Side-chain requirements of a minibinder against an Acinetobacter MobA/MobL family protein

The site on this Acinetobacter MobA/MobL family protein poses a mixed chemical problem. It offers a strand edge whose backbone needs hydrogen-bond partners, beside a hydrophobic surface bordered by charged and polar groups. The starting design, a 64-residue minibinder, meets it with two helices and a C-terminal strand.

Target sequence: MAIYHCSIQPISRSDGRSIVACAAYRAGEKLECDTYGKTQDYTRKTGIEYKQIFAPVGASPDLLDRQTLWNQVEQSELKKDGSIKQEARLAKEVEVALPHELDKAQRQALVTELCQSLVKAYGGAVDVAIHAPHTHGGSDERNFHAHILMTTRTATAKGLGAKVRELDQNSTLKKI

Starting binder: MEKEKKEEFLKFLLKKRKRYVKRLKKNSGPSAGSSVKEIIKFEKEFLLEIMDFAPDDDVEITFI

Predicted complex (target, then binder):
């Protein structure tokens, strides 16, 4: 039985994933994806205990809107001519099992602490959702999980800024 | 990751696992609320240390 589980991985277009779709699914929301002209509607998803966006003090308030944030991320990773950059890194995802000893308020407090620390450390926007355990699924089905999406660019008063080098690296998955 | 750095990361994780297990054991007393605050502090510190130690790596960690 796992006491602690954490995975950290990039989300990129080369994996066939839209970051607007990823954000919509994790939040259980309907978001319009401007880049692909598609609606991403996950409003039928249940088990979303908490969701929130965090950004540095002074960042554009537009970046606190989930649809605006992730569409700006998508647009910031297009080629100069506006075409799709297939290898673009759109976000870094942190998924962490939350200790079963915590109640709802304590899970939110932990996740708030994690997200605010990530904002301070890397300077981007951070979009989190807490998911309830599923009745079906893998080895983590008994724990609440936080799904944290981090922009790979800073979040500034003028919108998304420069790439954060530490979040934009190629890396190999390591299981320990 | 270089072999030397991988060995350092493993030592780091084993040390953190030991501390985590200790804090879980403290969580059974009449002051469970205080012990929960210590778990929250540990979880925050641990994530930040992983991110700082191996910022460019994909990581999957499971303690049993």
């Amino acid at each position: 039985m796992a006491i602690y589980h954490c995975s950290i991985q990039p989300i990129s277009r080369s994996d066939g994933r839209s970051i607007v779709a990823c954000a919509a699914y994790r939040a259980g929301e309907k978001l319009e994806c401007d880049t692909y002209g598609k609606t991403q509607d996950y409003t039928r998803k249940t088990g979303i205990e908490y969701k929130q966006i965090f950004a540095p003090v002074g960042a554009s308030p537009d970046l606190l809107d989930r649809q605006t944030l992730w569409n700006q991320v998508e647009q910031s990773e297009l080629k100069k001519d506006g075409s799709i950059k297939q290898e673009a890194r759109l976000a870094k995802e942190v998924e962490v099992a939350l200790p079963h000893e915590l109640d709802k308020a304590q899970r939110q407090a932990l996740v708030t602490e994690l997200c605010q620390s990530l904002v301070k450390a890397y300077g981007g926007a951070v979009d989190v959702a807490i998911h309830a355990p599923h009745t079906h699924g893998g080895s983590d089905e008994r724990n609440f999980h936080a799904h944290i999406l981090m922009t790979t660019r800073t979040a500034t008063a003028k919108g998304l800024g420069a790439k954060v080098r530490e979040l934009d690296q190629n890396s190999t998955l390591k299981k320990i | 990751m270089e072999k030397e750095k991988k060995e350092e990361f493993l030592k780091f994780l084993l040390k953190k696992r030991k501390r985590y297990v200790k804090r879980l054991k403290k969580n059974s007393g009449p002051s469970a609320g205080s012990s929960v605050k210590e778990i929250i502090k540990f979880e925050k510190e641990f994530l930040l240390e992983i991110m700082d130690f191996a910022p460019d790596d994909d990581v999957e960690i499971t303690f049993i």

All structures and effects described here come from computation, and none from experiment. Each round alters the working design, the best binder so far, and its substitutions are carried forward only where stated.

(1) The variant with Lys44 to Arg and Leu47 to Phe has lower predicted affinity than the starting design. On the second helix, Arg44 keeps the salt bridge to target Glu113 and adds a hydrogen bond to Ser117. Phe47 meets the same target residues as leucine: Val94, Leu114 and Leu118. Its rigid ring may fit this patch less well, but the two effects are not separated.

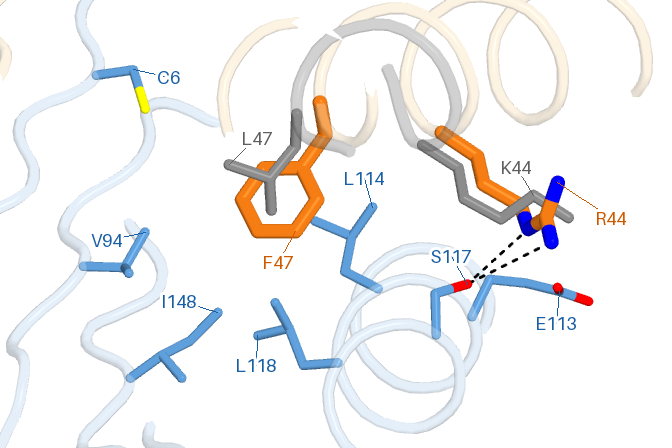
Leu47 to Phe and Lys44 to Arg, with old side chains gray, new ones orange, and target residues including Val94, Glu113 and Leu118 blue. Throughout, dashed lines are the polar contacts of just the one model drawn; the text follows the consensus of the predictions, so the two can differ.

(2) The binder is changed by Tyr20 to Lys, and a predicted impairment of binding follows. Tyr20, on the first helix, lies against target Ile3 and hydrogen-bonds to its backbone. The variant cannot be placed reliably, suggesting that a flexible cation is a poor replacement for the phenol ring.

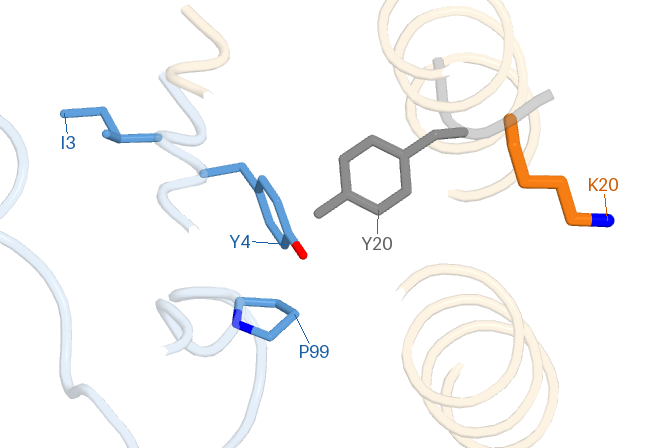
Tyr20 to Lys beside target Ile3, Tyr4 and Pro99.

(3) With Glu43 to Thr present, the binder's hold on the target is expected to loosen. Glu43 extends from the second helix to target Tyr4 and Leu110, whereas the variant has no dependable bound arrangement. Threonine may be too short, and its β-branching is generally unfavourable in helices.

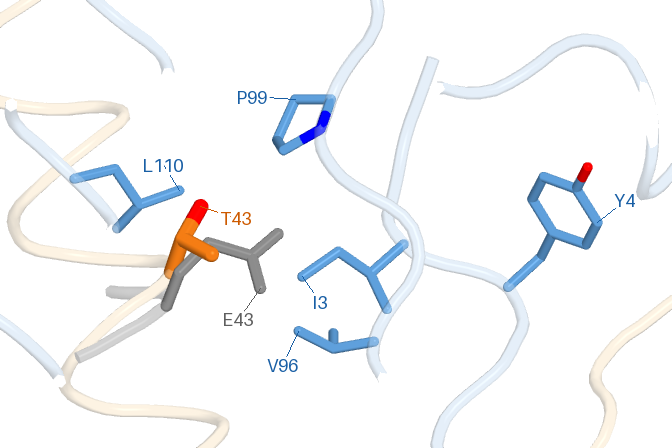
Glu43 to Thr near target Tyr4, Val96 and Leu110.

(4) Engineered into the working design, Val36 to Ile and Glu60 to Tyr loosen modelled binding. Ile36 retains target Gln106 but loses Leu102. In the binder's strand, Glu60 touches target His5, Ser7 and Lys175 and pairs with the backbone of Lys174 and Ile176, while Tyr60 makes no persistent contact. Disturbed strand pairing is a plausible cause.

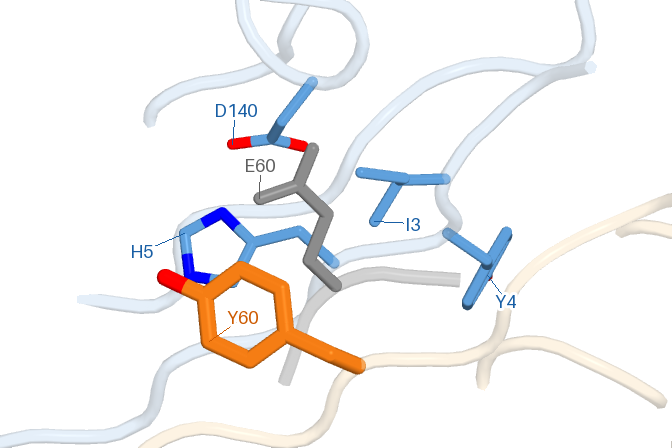
Glu60 to Tyr near target Tyr4, His5 and Asp140, with the old binder superposed on the new pose.

(5) For Glu43 to Ile, predicted binding goes down sharply. No trustworthy complex emerges, although isoleucine might seem suited to target Tyr4 and Leu110. As with threonine, the inference is that a short, branched side chain cannot replace the reach or polar tip of glutamate.

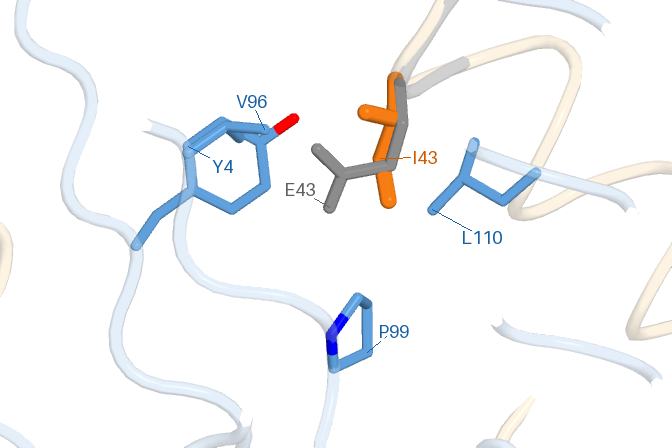
Glu43 to Ile beside target Tyr4, Pro99 and Leu110.

(6) The computed effect of Ile50 to Tyr and Asp58 to Ala on binding is negative. Tyr50 rests on target Ile8, which isoleucine only grazes. At the start of the binder's strand, however, Ala58 keeps only target Gln9, giving up hydrogen bonds to Ser171 and Lys174 and the surrounding packing. These losses may outweigh the gain.

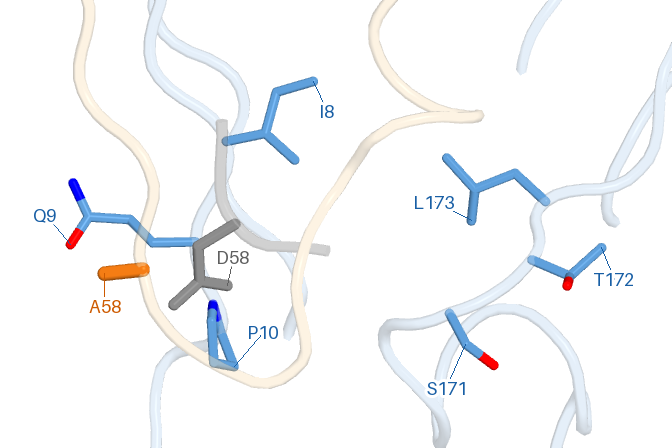
Asp58 to Ala among target Gln9, Pro10 and Ser171.

(7) The variant with Tyr20 to His and Ile61 to Glu has lower predicted affinity. Its position on the target is uncertain. Ile61 lies against target Tyr4 and pairs with the backbone of Cys6, where a carboxylate would probably be costly to desolvate. The shorter histidine may also miss tyrosine's hydrogen bond to target Ile3.

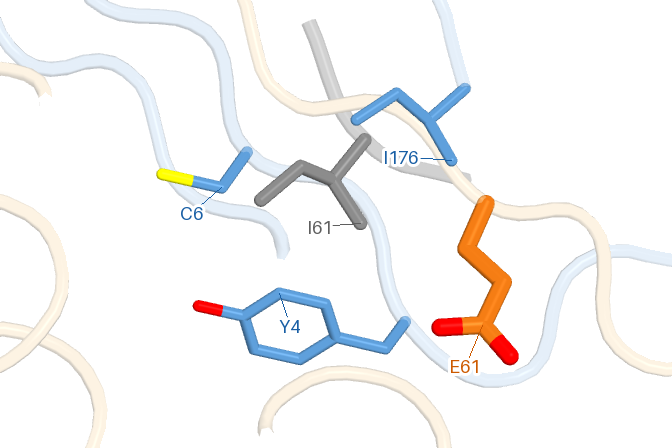
Ile61 to Glu near target Tyr4, Cys6 and Ile176, with the variant superposed on the earlier pose.

(8) The binder is changed by Leu47 to Gln and Glu60 to Val, and the predicted impairment is large. No reliable binding mode remains. Glutamine would bring an amide among target Val94, Leu114 and Leu118, and valine would remove a polar group near target His5 and Ser7. Either could be responsible.

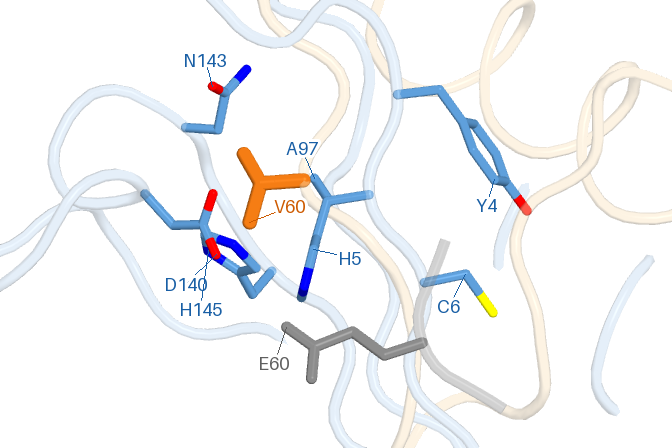
Glu60 to Val near target His5, Asp140 and His145, with the variant superposed on the earlier pose.

(9) Provided Glu43 to Arg and Phe46 to Tyr are present, the binder's hold is expected to loosen. Both positions keep their contact with target Tyr4, and Arg43 also reaches target Pro99 and hydrogen-bonds to the Ala97 backbone. Meanwhile, binder Asp56 loses its bond to target Ser171, and Asp57 its packing against target Lys174. Local gains may thus be offset elsewhere.

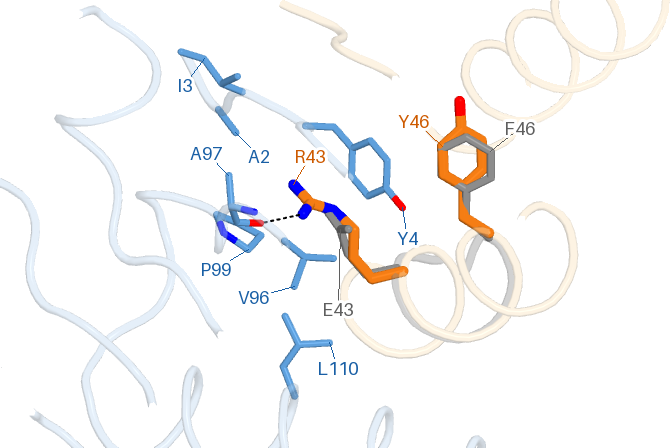
Glu43 to Arg and Phe46 to Tyr around target Tyr4, Ala97 and Pro99.

(10) Introduced into the working design, Lys22 to Arg tightens predicted binding and is carried forward. Neither residue contacts the target steadily, so no direct interaction explains the result. The first helix does exchange partners: Leu14 and Arg17 gain target Tyr4, and Leu24 gains target Glu101, while Phe9 and Leu13 leave target Ile176.

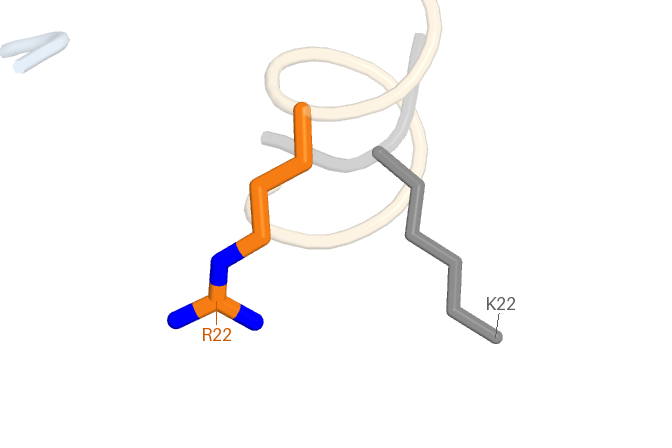
Lys22 to Arg, with the old binder superposed on the new pose and no target residue near enough to draw.

(11) For Asp56 to Gly with Ile64 to His, predicted binding goes up, and both are retained. Asp56 only brushes the target, whereas Gly56 makes backbone hydrogen bonds to target Glu166 and Ser171, perhaps because glycine lets the loop turn more freely. The terminal His64 replaces packing against target Met1 with a hydrogen bond to its backbone and a contact with Ala2. Their separate contributions are unknown.

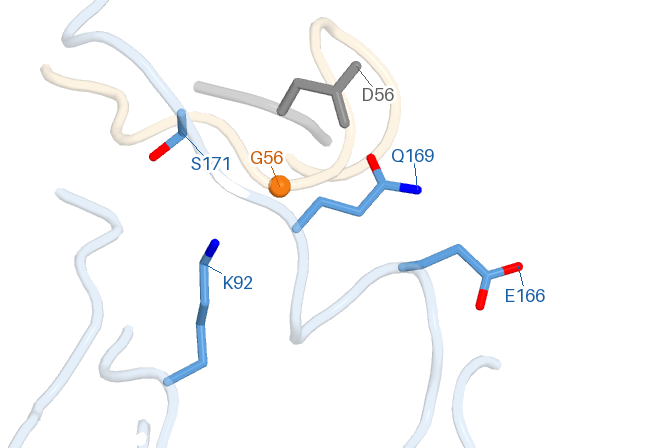
Asp56 to Gly near target Lys92, Glu166 and Ser171.

(12) The modelled effect of Val21 to Ile and Leu24 to Phe on binding is negative. Ile21 engages target Pro99 and Glu101, where valine scarcely reaches the latter, and Phe24 keeps leucine's contacts with target Glu101 and Leu102. Binder Asp58 loses target Gln9, but the local contacts do not explain the decline.

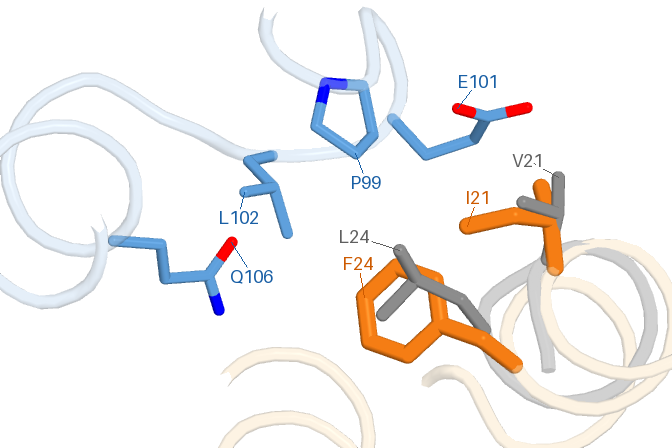
Leu24 to Phe and Val21 to Ile beside target Pro99, Glu101 and Leu102.

(13) The variant with Glu7 to Pro, Val36 to Ile and Ile40 to Lys has much lower predicted affinity. Its bound geometry is unresolved. Proline may disrupt the first helix where Glu7 touches target Ile176, and lysine puts a charge where Ile40 nestles against target Ala109, Leu110 and Glu113. No single substitution can be blamed.

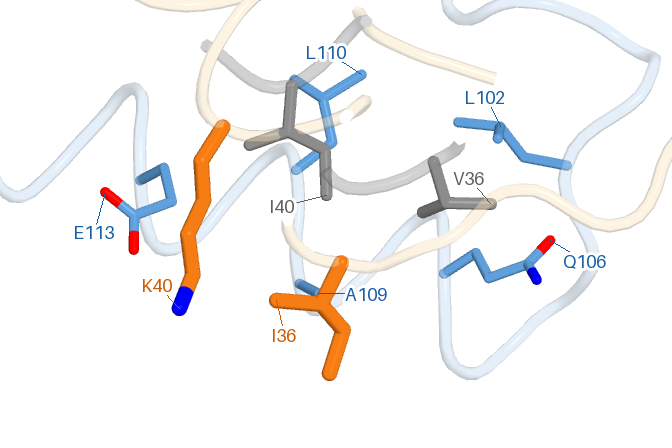
Ile40 to Lys and Val36 to Ile near target Gln106, Leu110 and Glu113, with the variant superposed on the earlier pose.

(14) The binder is changed by Lys44 to Arg, Phe46 to Met and Phe63 to Leu; a predicted enhancement follows, and all three are kept. Arg44 preserves the salt bridge to target Glu113 and adds packing there and at Ser117. Met46 stays on target Tyr4, and Leu63 joins it without losing backbone pairing. Aliphatic side chains may fit around this ring more easily. Since Arg44 also appears in the unfavourable pair of round 1, its own contribution is uncertain.

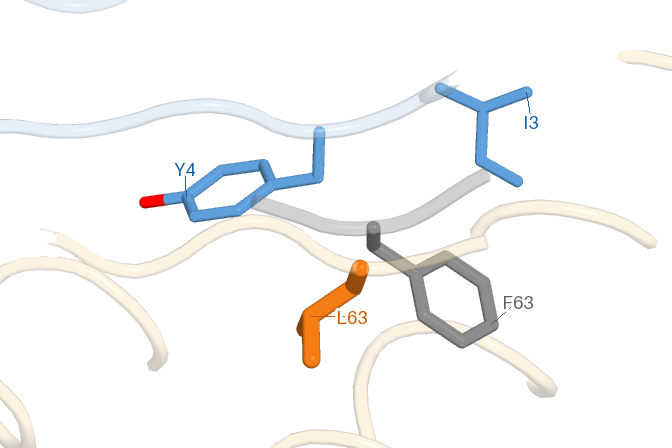
Phe63 to Leu beside target Ile3 and Tyr4.

(15) With Ile61 to Val present, the binder's hold is expected to loosen greatly. Valine keeps target Tyr4 and the pairing with Cys6 but loses a hydrogen bond to His5. The first helix also loses contacts with target Ile3 and Glu101, suggesting that in this background one methylene group influences how the whole binder sits.

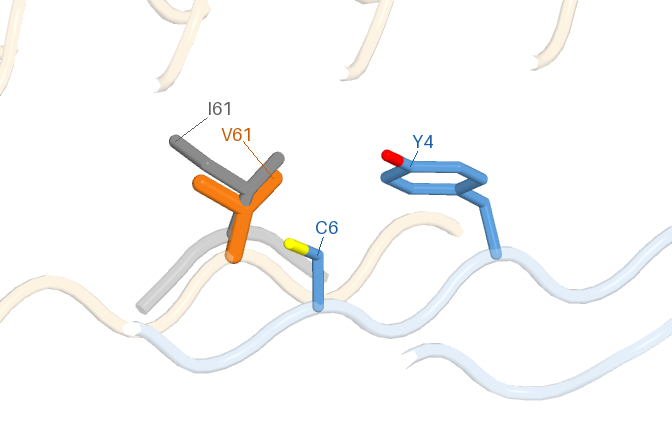
Ile61 to Val beside target Tyr4 and Cys6.

(16) Engineered into the working design, Phe53 to Gln markedly loosens modelled binding. Both residues touch target Ile176 from the end of the second helix, but an amide offers less nonpolar surface than a ring. Binder Leu14, Lys18 and Gly56 also lose target contacts, so phenylalanine may help support the binder's shape.

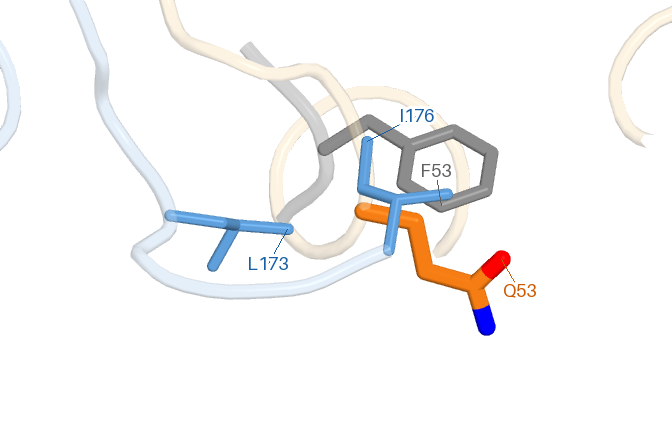
Phe53 to Gln near target Leu173 and Ile176.

(17) For Ala54 to Arg with Leu63 to Val, predicted binding goes down steeply. Ala54 lightly touches target Lys92, whereas arginine finds no lasting partner and may be repelled. Val63 preserves leucine's contacts with target Ile3 and Tyr4, but binder Phe53 leaves target Ile176. These changes hardly account for so large a loss.

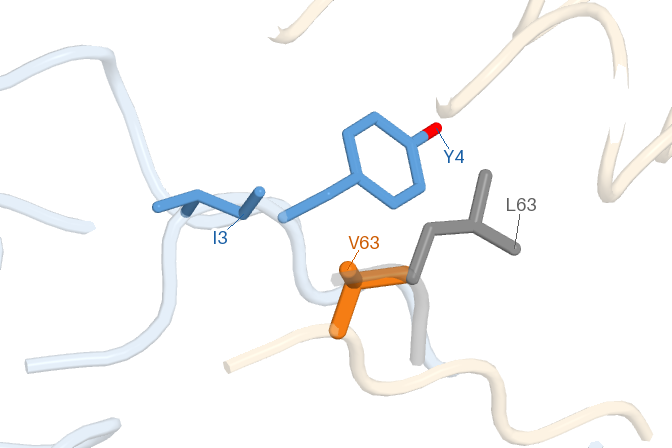
Leu63 to Val beside target Ile3 and Tyr4.

(18) The computed effect of Leu14 to His and Val21 to Ile on binding is positive, and both enter the working design. His14 keeps target Tyr4 and trades contact with Ile3 for a hydrogen bond to the Ala2 backbone, which a leucine side chain cannot make. Ile21 extends beyond target Glu101 to Ala2 and Pro99. Given round 12, isoleucine here does not guarantee a gain.

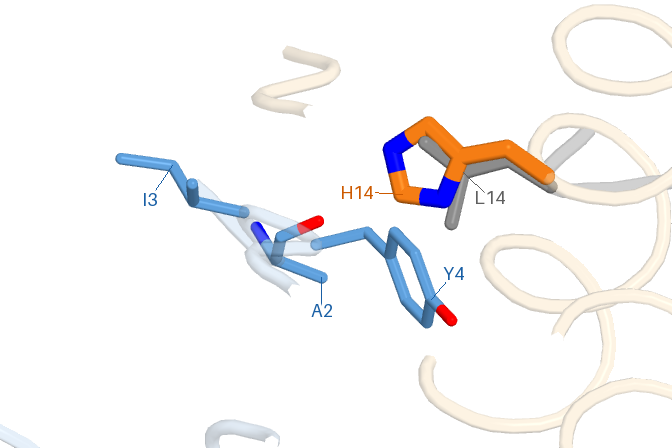
Leu14 to His beside target Ala2, Ile3 and Tyr4.

(19) The variant with Val36 to Leu and Ile61 to Val has predicted affinity similar to that of the working design and is not adopted. Leu36 keeps target Gln106, and Val61 adds target Ile176 and a hydrogen bond to His5, while binder Arg44 loses its salt bridge. The contrast with round 15 suggests that the cost of Val61 depends on the surrounding sequence.

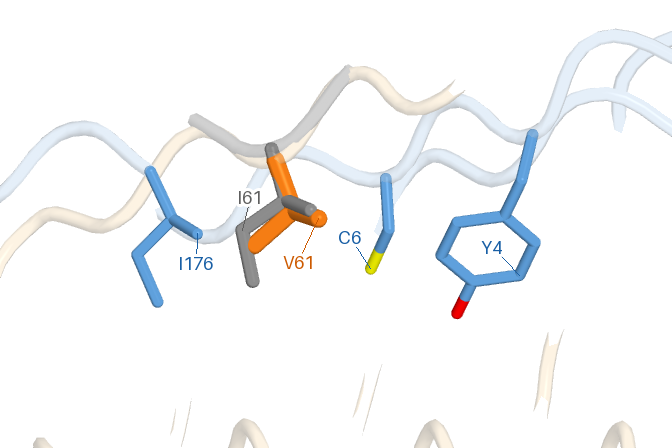
Ile61 to Val among target Tyr4, Cys6 and Ile176.

The best design overall is that of round 18, which has a confidently modelled interface and is predicted to bind far better than the start.

Final binder: MEKEKKEEFLKFLHKKRKRYIRRLKKNSGPSAGSSVKEIIKFEREMLLEIMDFAPGDDVEITLH

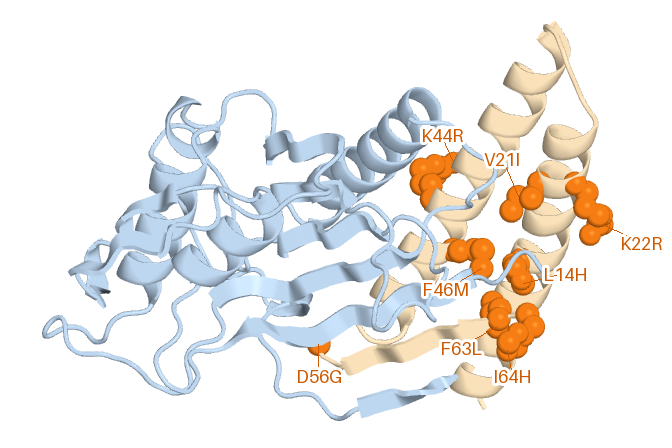
The final complex, with the target pale blue, the binder pale orange and side chains that differ from the start as orange spheres.

The predictions favour a binder that pairs its strand with target Ile8, Cys6 and Tyr4, through Val59, Ile61 and Leu63, and surrounds the Tyr4 side chain with His14, Arg17, Glu43, Met46 and Ile50. Along the second helix they favour aliphatic Ile40, Leu47 and Met51 over the target's leucine-rich surface, with a cation at position 44 facing target Glu113. Arg22 helps on its own, apparently indirectly, whereas His14, Ile21, Arg44, Met46, Gly56, Leu63 and His64 are supported only in combination.

The predictions also favour keeping glutamate at binder position 43, aromatic rings at 20 and 53, and isoleucine as the safer choice at 61. They argue against β-branched residues at 43 and, on the weaker evidence of combined substitutions, against polar or charged groups at 40, 47 and 61, proline in the first helix, and removal of the acidic side chains at 58 and 60.